The target is an ArsR family transcriptional regulator from Comamonadaceae.

Target sequence: MTSPRETAAAACIDALDSAFFKALSEPARVAILRVLVLQGRADVGSIAEQVPQDRSVVARHLQVLERARILRSETEGRHTFYAIDGDGVLEQMKALTTLLQTLQPLCCPR

Starting binder: GEEEEKEFSLFIFELLFRDLGKEIDRIFDRIINSLIELFEEAIENGDEEKAEEYKEYIELAEYAKSRFDNIMDNIFKQ

Predicted complex (target, then binder):
Amino acid sequence: MTSPRETAAAACIDALDSAFFKALSEPARVAILRVLVLQGRADVGSIAEQVPQDRSVVARHLQVLERARILRSETEGRHTFYAIDGDGVLEQMKALTTLLQTLQPLCCPR
Amino acid sequence: GEEEEKEFSLFIFELLFRDLGKEIDRIFDRIINSLIELFEEAIENGDEEKAEEYKEYIELAEYAKSRFDNIMDNIFKQ
């Protein structure tokens, strides 16, 4: 019914609809990521001082980014600190690369 | 320290998103170009069913690339 090429094309679209790429599609979340890139790690309050969104919105965005494995968190006392999850980002970017490399010979046999 | 964490985060962010993103973009271009060649061959052969099939694949691949490029642009826009 469905050809391997149709299956592969659908898989590419589905991969871009993943939690990882959906989390990165929102500019407000990307702005938060830039704060963390520049600071290394930060808690919710520090991030909220550097972006237009209030603390509760920032907290929600940080949870989305953590669930997407873009950030990791660590609790120290009463504060939760966030930092880039390098392994998580690498794994998910490599997964898309591998998927595309797998698709190329199927769609394009020469 | 704190300064070393910032430098490491910036380096990894640039390596992971910039370099891997460029590789992914190049692979998208190779796939799209190959599909265009197949589409043109189908047109030359008069195979309308195959031509329509390849046109649909081109549109899907271009859509996926556009979404990926937009995400990368959002990440690297200053």

Every structure and every change in binding described here is a computed prediction, untested by measurement.

## Variant 1

What happens when the binder has tyrosine in place of Ile24, isoleucine in place of Leu38, methionine in place of Leu60 and lysine in place of Met72? On the target, Leu96, Thr97 and Leu100 meet the first of these positions, Cys107 grazes the second, and Ala9 and Met93 meet the other two.

The variant is disfavored by the calculation and has no reliable pose. Crowding at 24 or a buried charge at 72 could be responsible.

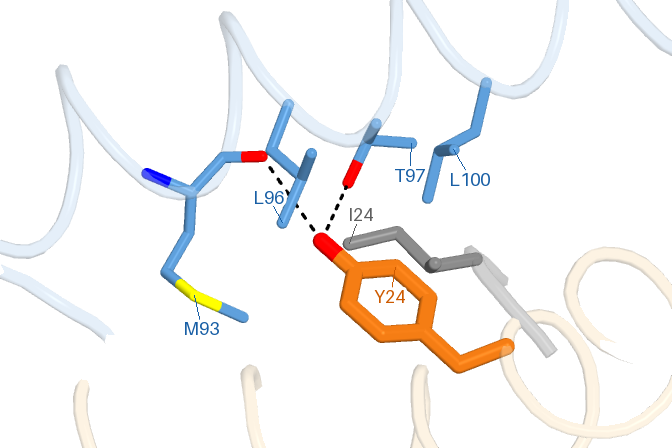
Tyrosine (new, orange) in place of Ile24 (old, gray), with target Met93, Leu96, Thr97 and Leu100 in blue. Here and below, any dashes link polar atoms that lie close in one sampled model; the discussion ignores those that don't recur across predictions.

## Variant 2

What about phenylalanine in place of Tyr54, which only brushes target Arg5?

Favored by the calculation, this becomes the running best. The ring now rests against Arg5, perhaps settling more easily without its hydroxyl.

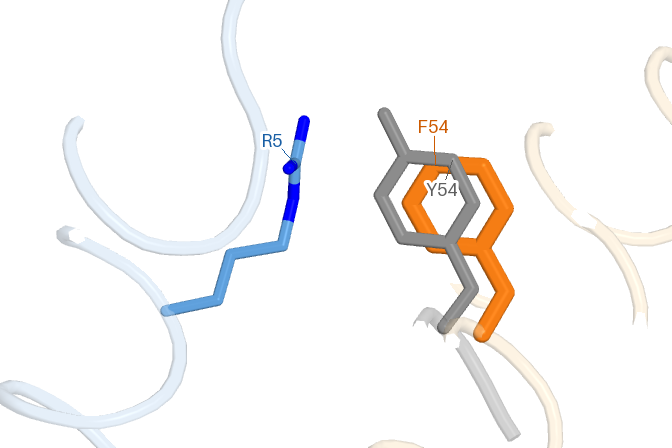
Phenylalanine in place of Tyr54, beside target Arg5.

## Variant 3

How does the binder fare with glutamate in place of Leu20, arginine in place of Leu38, leucine in place of Tyr57 and valine in place of Ile75? In order, the originals touch target Met93; Cys108, faintly; Ser3, Arg5 and Glu6; and Leu24 and Arg34.

The calculation favors the set, which carries forward. Binder Glu20 keeps target Met93 while adding a salt bridge to Lys94 and a hydrogen bond to Thr97, possibly outweighing hydrogen bonds lost at 57 and 75.

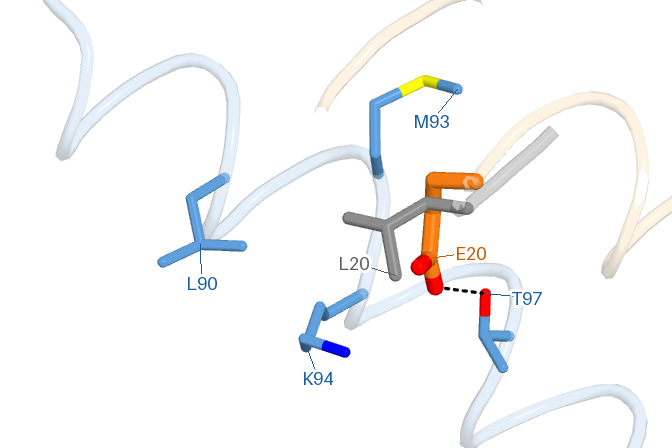
Glutamate in place of Leu20, with target Met93, Lys94 and Thr97.

## Variant 4

What follows from methionine in place of Lys6, histidine in place of Phe13, valine in place of Ile27 and leucine in place of Phe54? Their target partners are, respectively, Gln39, Val37, Leu100 with Gln101, and Arg5.

This is strongly disfavored, and no dependable complex emerges. Making hydrophobic contact residues smaller or more polar may undermine packing.

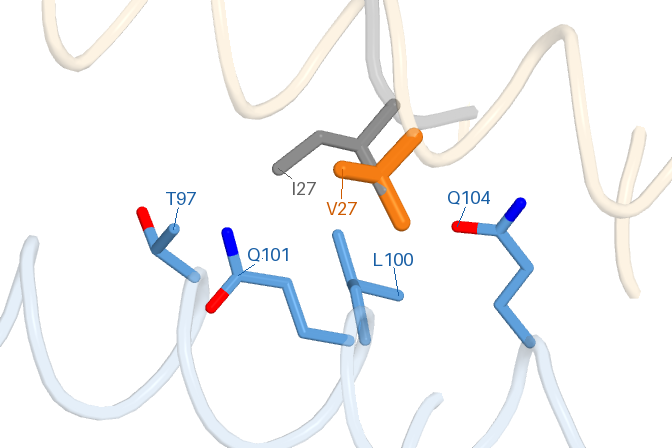
Valine in place of Ile27, near target Leu100 and Gln101.

## Variant 5

What if tyrosine stands in place of Glu20, threonine in place of Ile24, asparagine in place of Arg38 and glutamine in place of Lys77? The first two positions engage the target helix spanning Met93 to Leu100; the others skim its tail and Arg34.

The calculation strongly disfavors this, finding no convincing pose. Losing the salt bridge while putting a hydroxyl among target leucines is a plausible cause.

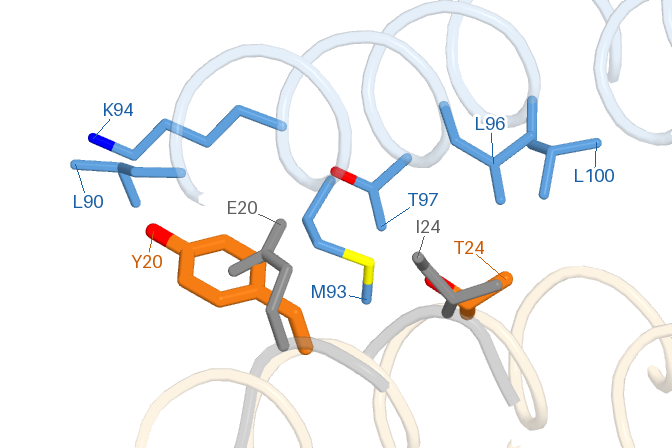
Tyrosine in place of Glu20 and threonine in place of Ile24, with target Lys94, Leu96 and Leu100.

## Variant 6

What comes of asparagine in place of Glu5, glutamate in place of Arg30, methionine in place of Leu60 and lysine in place of Arg67? The originals meet target Arg41, Gln104 (barely), Ala9, and Leu16 with Asp17.

The variant is favored and becomes the running best. Binder Met60 spreads across target Ala9, Ala10 and Ile13, binder Glu30 hydrogen-bonds to target Gln104, and the lysine preserves the Asp17 salt bridge. Wider packing and the new bond may both help.

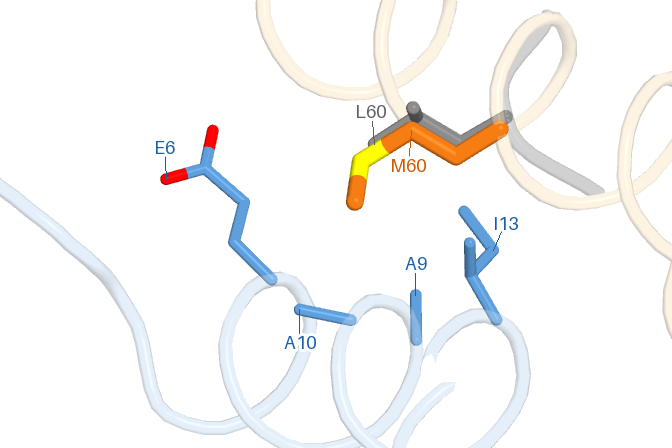
Methionine in place of Leu60, with target Ala9, Ala10 and Ile13.

## Variant 7

How about lysine in place of Leu57 and arginine in place of Lys67? The old residues contact target Arg5 and Glu6, and Leu16 and Asp17, respectively.

The pair is disfavored by the calculation. Arginine regains a hydrogen bond to the target's Leu16 backbone, but position 57 loses its packing and binder Glu53 its salt bridge to target Arg5. A positive charge may sit poorly so near that arginine.

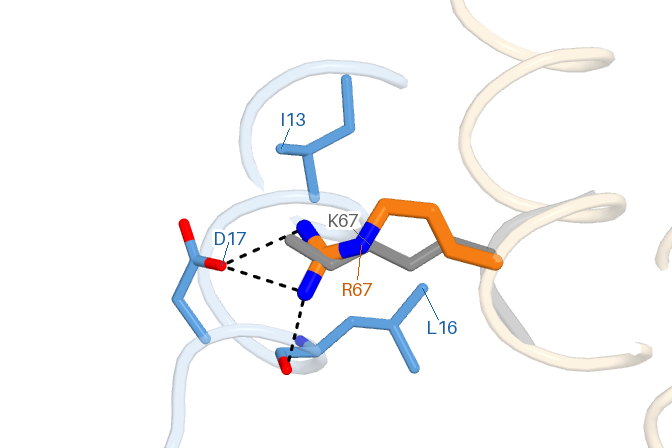
Arginine in place of Lys67, with target Leu16 and Asp17.

## Variant 8

What results from leucine in place of both Ile27, which leans on target Leu100, and Asn74, which hydrogen-bonds to the target's Ser25 backbone?

The calculation is essentially indifferent, so the running best stands. The leucines add packing against target Gln101 and Ser25, perhaps offsetting the lost bond.

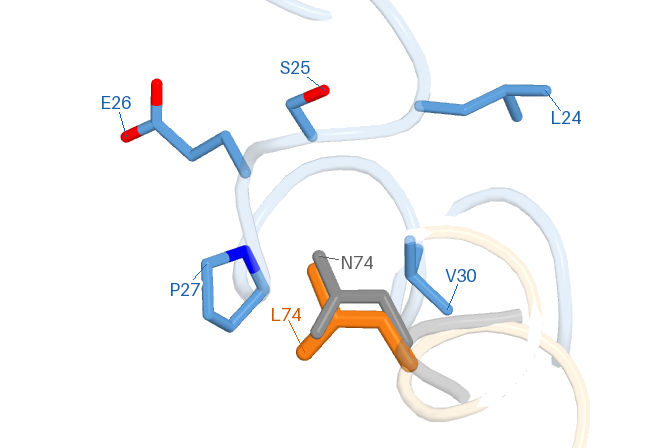
Leucine in place of Asn74, near target Ser25 and Pro27.

## Variant 9

And phenylalanine in place of Glu23, with lysine in place of Glu30? The first glutamate grazes target Thr97; the second hydrogen-bonds to target Gln104.

Heavily disfavored, this variant cannot be placed reliably. The shift toward positive charge may matter, but these few contacts hardly explain so large a drop.

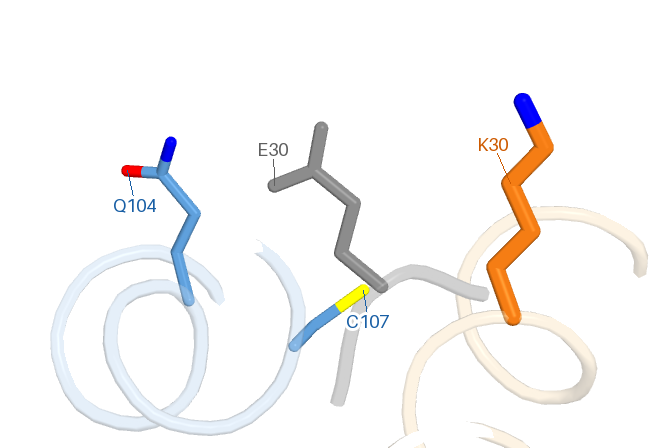
Lysine in place of Glu30, with target Gln104 and Cys107.

## Variant 10

What happens with tyrosine in place of both Phe13 and Phe28, arginine in place of Glu30 and tryptophan in place of Lys67? These positions meet target Val37, Leu100, Gln104, and Leu16 with Asp17.

The calculation sharply disfavors them and yields no trustworthy pose. Hydroxyls facing hydrophobic surfaces could be costly, and tryptophan cannot form the Asp17 salt bridge.

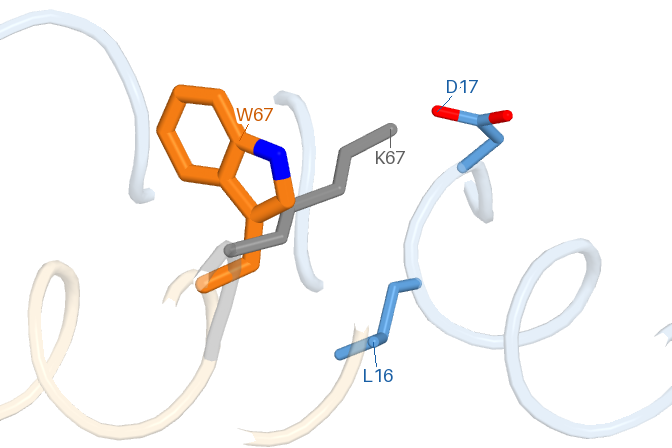
Tryptophan in place of Lys67, laid onto the earlier design's pose beside target Leu16 and Asp17.

## Variant 11

What about aspartate in place of Glu14 and methionine in place of Phe17? The glutamate has no steady partner, while the ring contacts target Phe20, Leu24, Val89 and Met93.

The pair is favored and kept. Aspartate forms a salt bridge with target Arg34, methionine retains Val89 and Met93, and binder Phe13 gains target Leu33 and Val89. Charge pairing and repacking may both contribute.

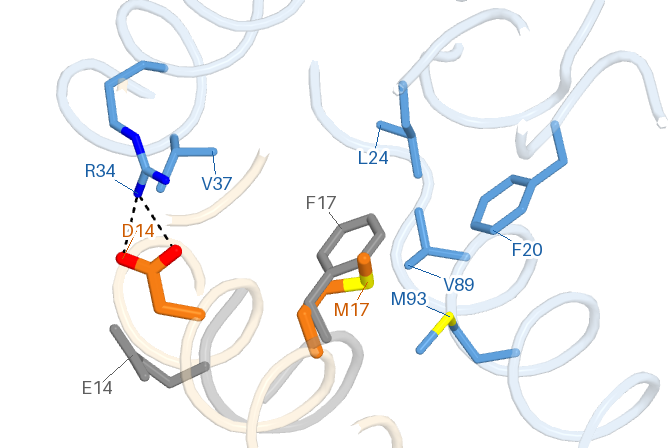
Methionine in place of Phe17 and aspartate in place of Glu14, with target Arg34, Val89 and Met93.

## Variant 12

How do lysine in place of Glu30, leucine in place of Phe54, aspartate in place of Glu56 and alanine in place of Met60 fare? Their target neighbors are Gln104, Arg5, the like-charged Glu6, and the patch of Ala9, Ala10 and Ile13.

Together they are disfavored by the calculation. Contacts fade at all four positions, probably outweighing any relief from repulsion.

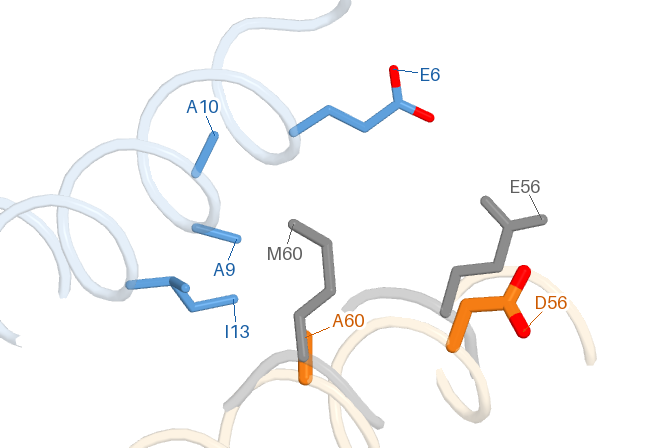
Alanine in place of Met60 and aspartate in place of Glu56, with target Glu6, Ala9 and Ile13.

## Variant 13

What if the binder takes serine in place of Leu10, valine in place of Ile24, tyrosine in place of Leu57 and histidine in place of Lys67? The originals touch target Leu38 through Gly40; Leu96, Thr97 and Leu100; Arg5 and Glu6; and Leu16 and Asp17.

The calculation disfavors this by a wide margin. Serine shifts to target Val37, valine loses Thr97, tyrosine loses Arg5 and histidine loses the Asp17 salt bridge. The losses probably add up.

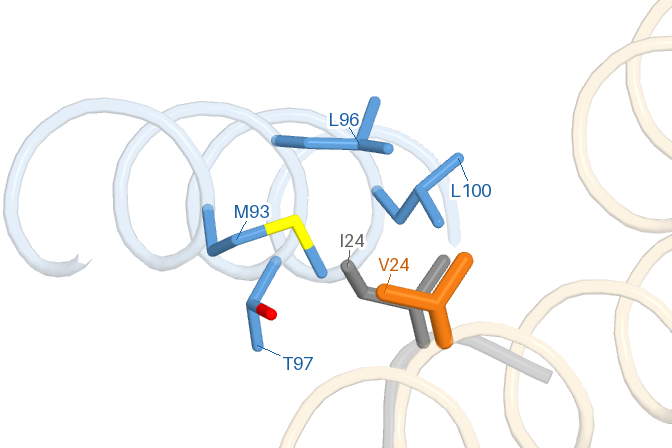
Valine in place of Ile24, with target Leu96, Thr97 and Leu100.

## Variant 14

What comes of leucine in place of Ile27 and methionine in place of Leu35? The first position touches target Leu100, Gln101 and Gln104, the second Cys107.

This variant is favored and takes over as the running best. Leucine gives up target Gln104, but methionine adds Leu103. Its longer reach may be the benefit, though neither swap is tested alone.

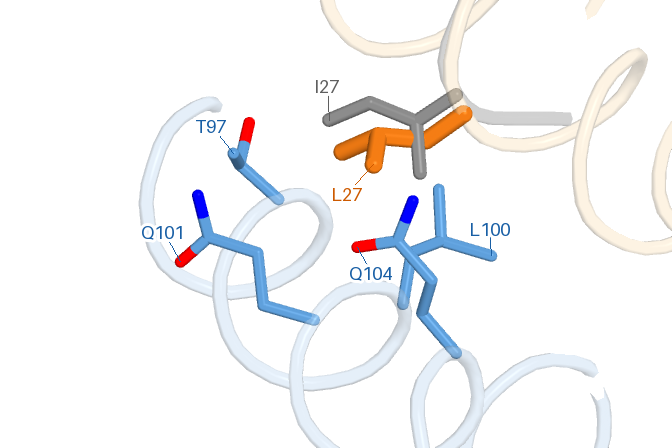
Leucine in place of Ile27, with target Leu100, Gln101 and Gln104.

## Variant 15

What about threonine in place of Ser9, proline in place of Leu10, threonine in place of Ile31 and leucine in place of Asn74? The serine lacks a steady contact; the others meet target Val37; Leu100, Leu103 and Gln104; and Leu24 and Pro27.

Neither favored nor disfavored, these swaps are left behind. The new leucine covers target Ser25 through Pro27 and Val30, possibly balancing thinner packing at 10 and 31.

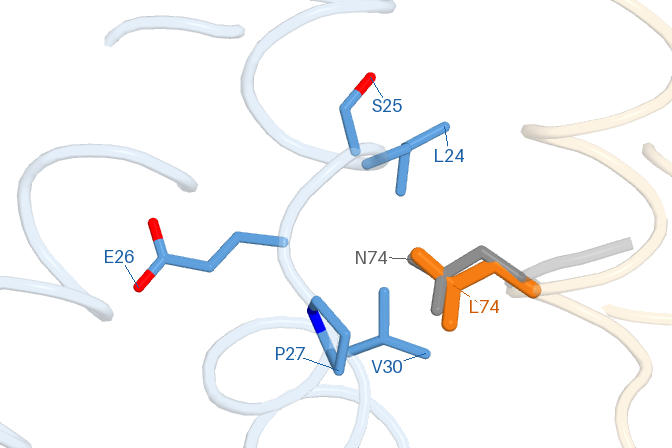
Leucine in place of Asn74, with target Ser25, Glu26, Pro27 and Val30.

## Variant 16

How does the binder respond to methionine in place of Ile31 and arginine in place of Gln78? The isoleucine lies against target Leu100, Leu103 and Gln104, the glutamine against Pro27 and Val30.

The calculation disfavors the pair. Methionine reaches only target Cys107 and arginine finds no steady partner, so lost packing is the likely cause.

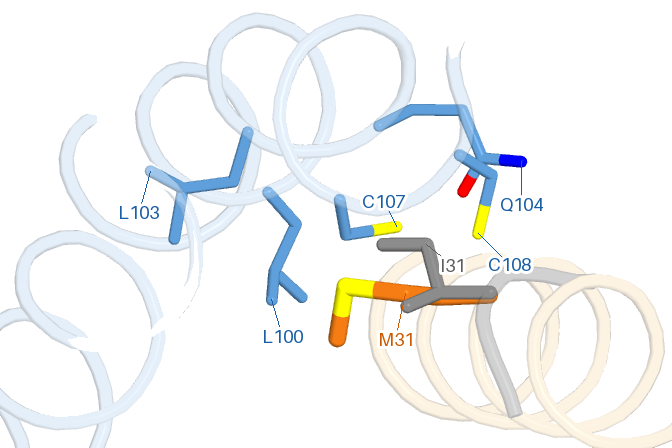
Methionine in place of Ile31, with target Leu100, Leu103 and Cys107.

## Variant 17

What follows from glycine in place of Ser34 and arginine in place of Glu56? The serine hydrogen-bonds to the target's Cys107 backbone and touches Cys108; the glutamate sits near target Glu6.

The variant is favored by the calculation, and both swaps stay. Glycine makes little contact, but arginine turns repulsion from Glu6 into a salt bridge, which plausibly more than compensates.

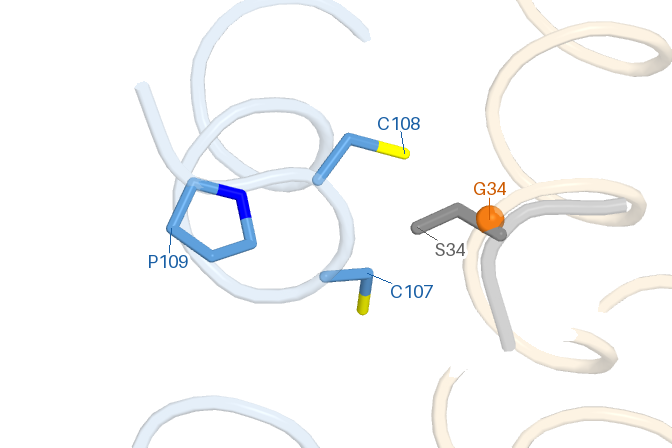
Glycine in place of Ser34, with target Cys107, Cys108 and Pro109.

## What does this target want from a binder?

Variant 17 is the overall best, strongly favored over the start by the calculation, and its interface is modelled with confidence.

Its sequence: GEEENKEFSLFIFDLLMRDEGKEIDRLFDEIINGMIERFEEAIENGDEEKAEEFKRLIEMAEYAKSKFDNIMDNVFKQ

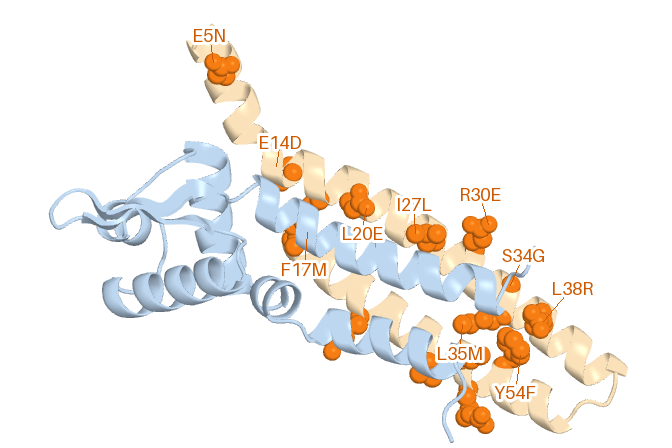
The final complex, with the target pale blue, the binder pale orange and side chains that differ from the start as orange spheres.

The predictions favor a hydrophobic face built from two helices. On the first, binder Phe13, Leu16, Met17, Ile24, Leu27, Phe28, Ile31 and Met35 follow the target helix from Gly86 to Cys107. On the second, binder Phe54, Leu57 and Met60 cover target Arg5 to Ile13, while binder Phe68, Ile71, Met72 and Val75 gather around target Phe21, Leu24 and Met93.

Around that face, they favor complementary polar groups: acids at binder positions 14, 20 and 30 for target Arg34, Lys94 and Gln104, and bases at 56 and 67 for target Glu6 and Asp17.

They disfavor variants with polar rings at 13, larger or smaller replacements for isoleucine at 24, leucine at 54, lysine at 57 or 72, alanine at 60, or aromatic rings at 67. Only phenylalanine at 54 is tested alone, so the other preferences are inferences from contacts and combined swaps.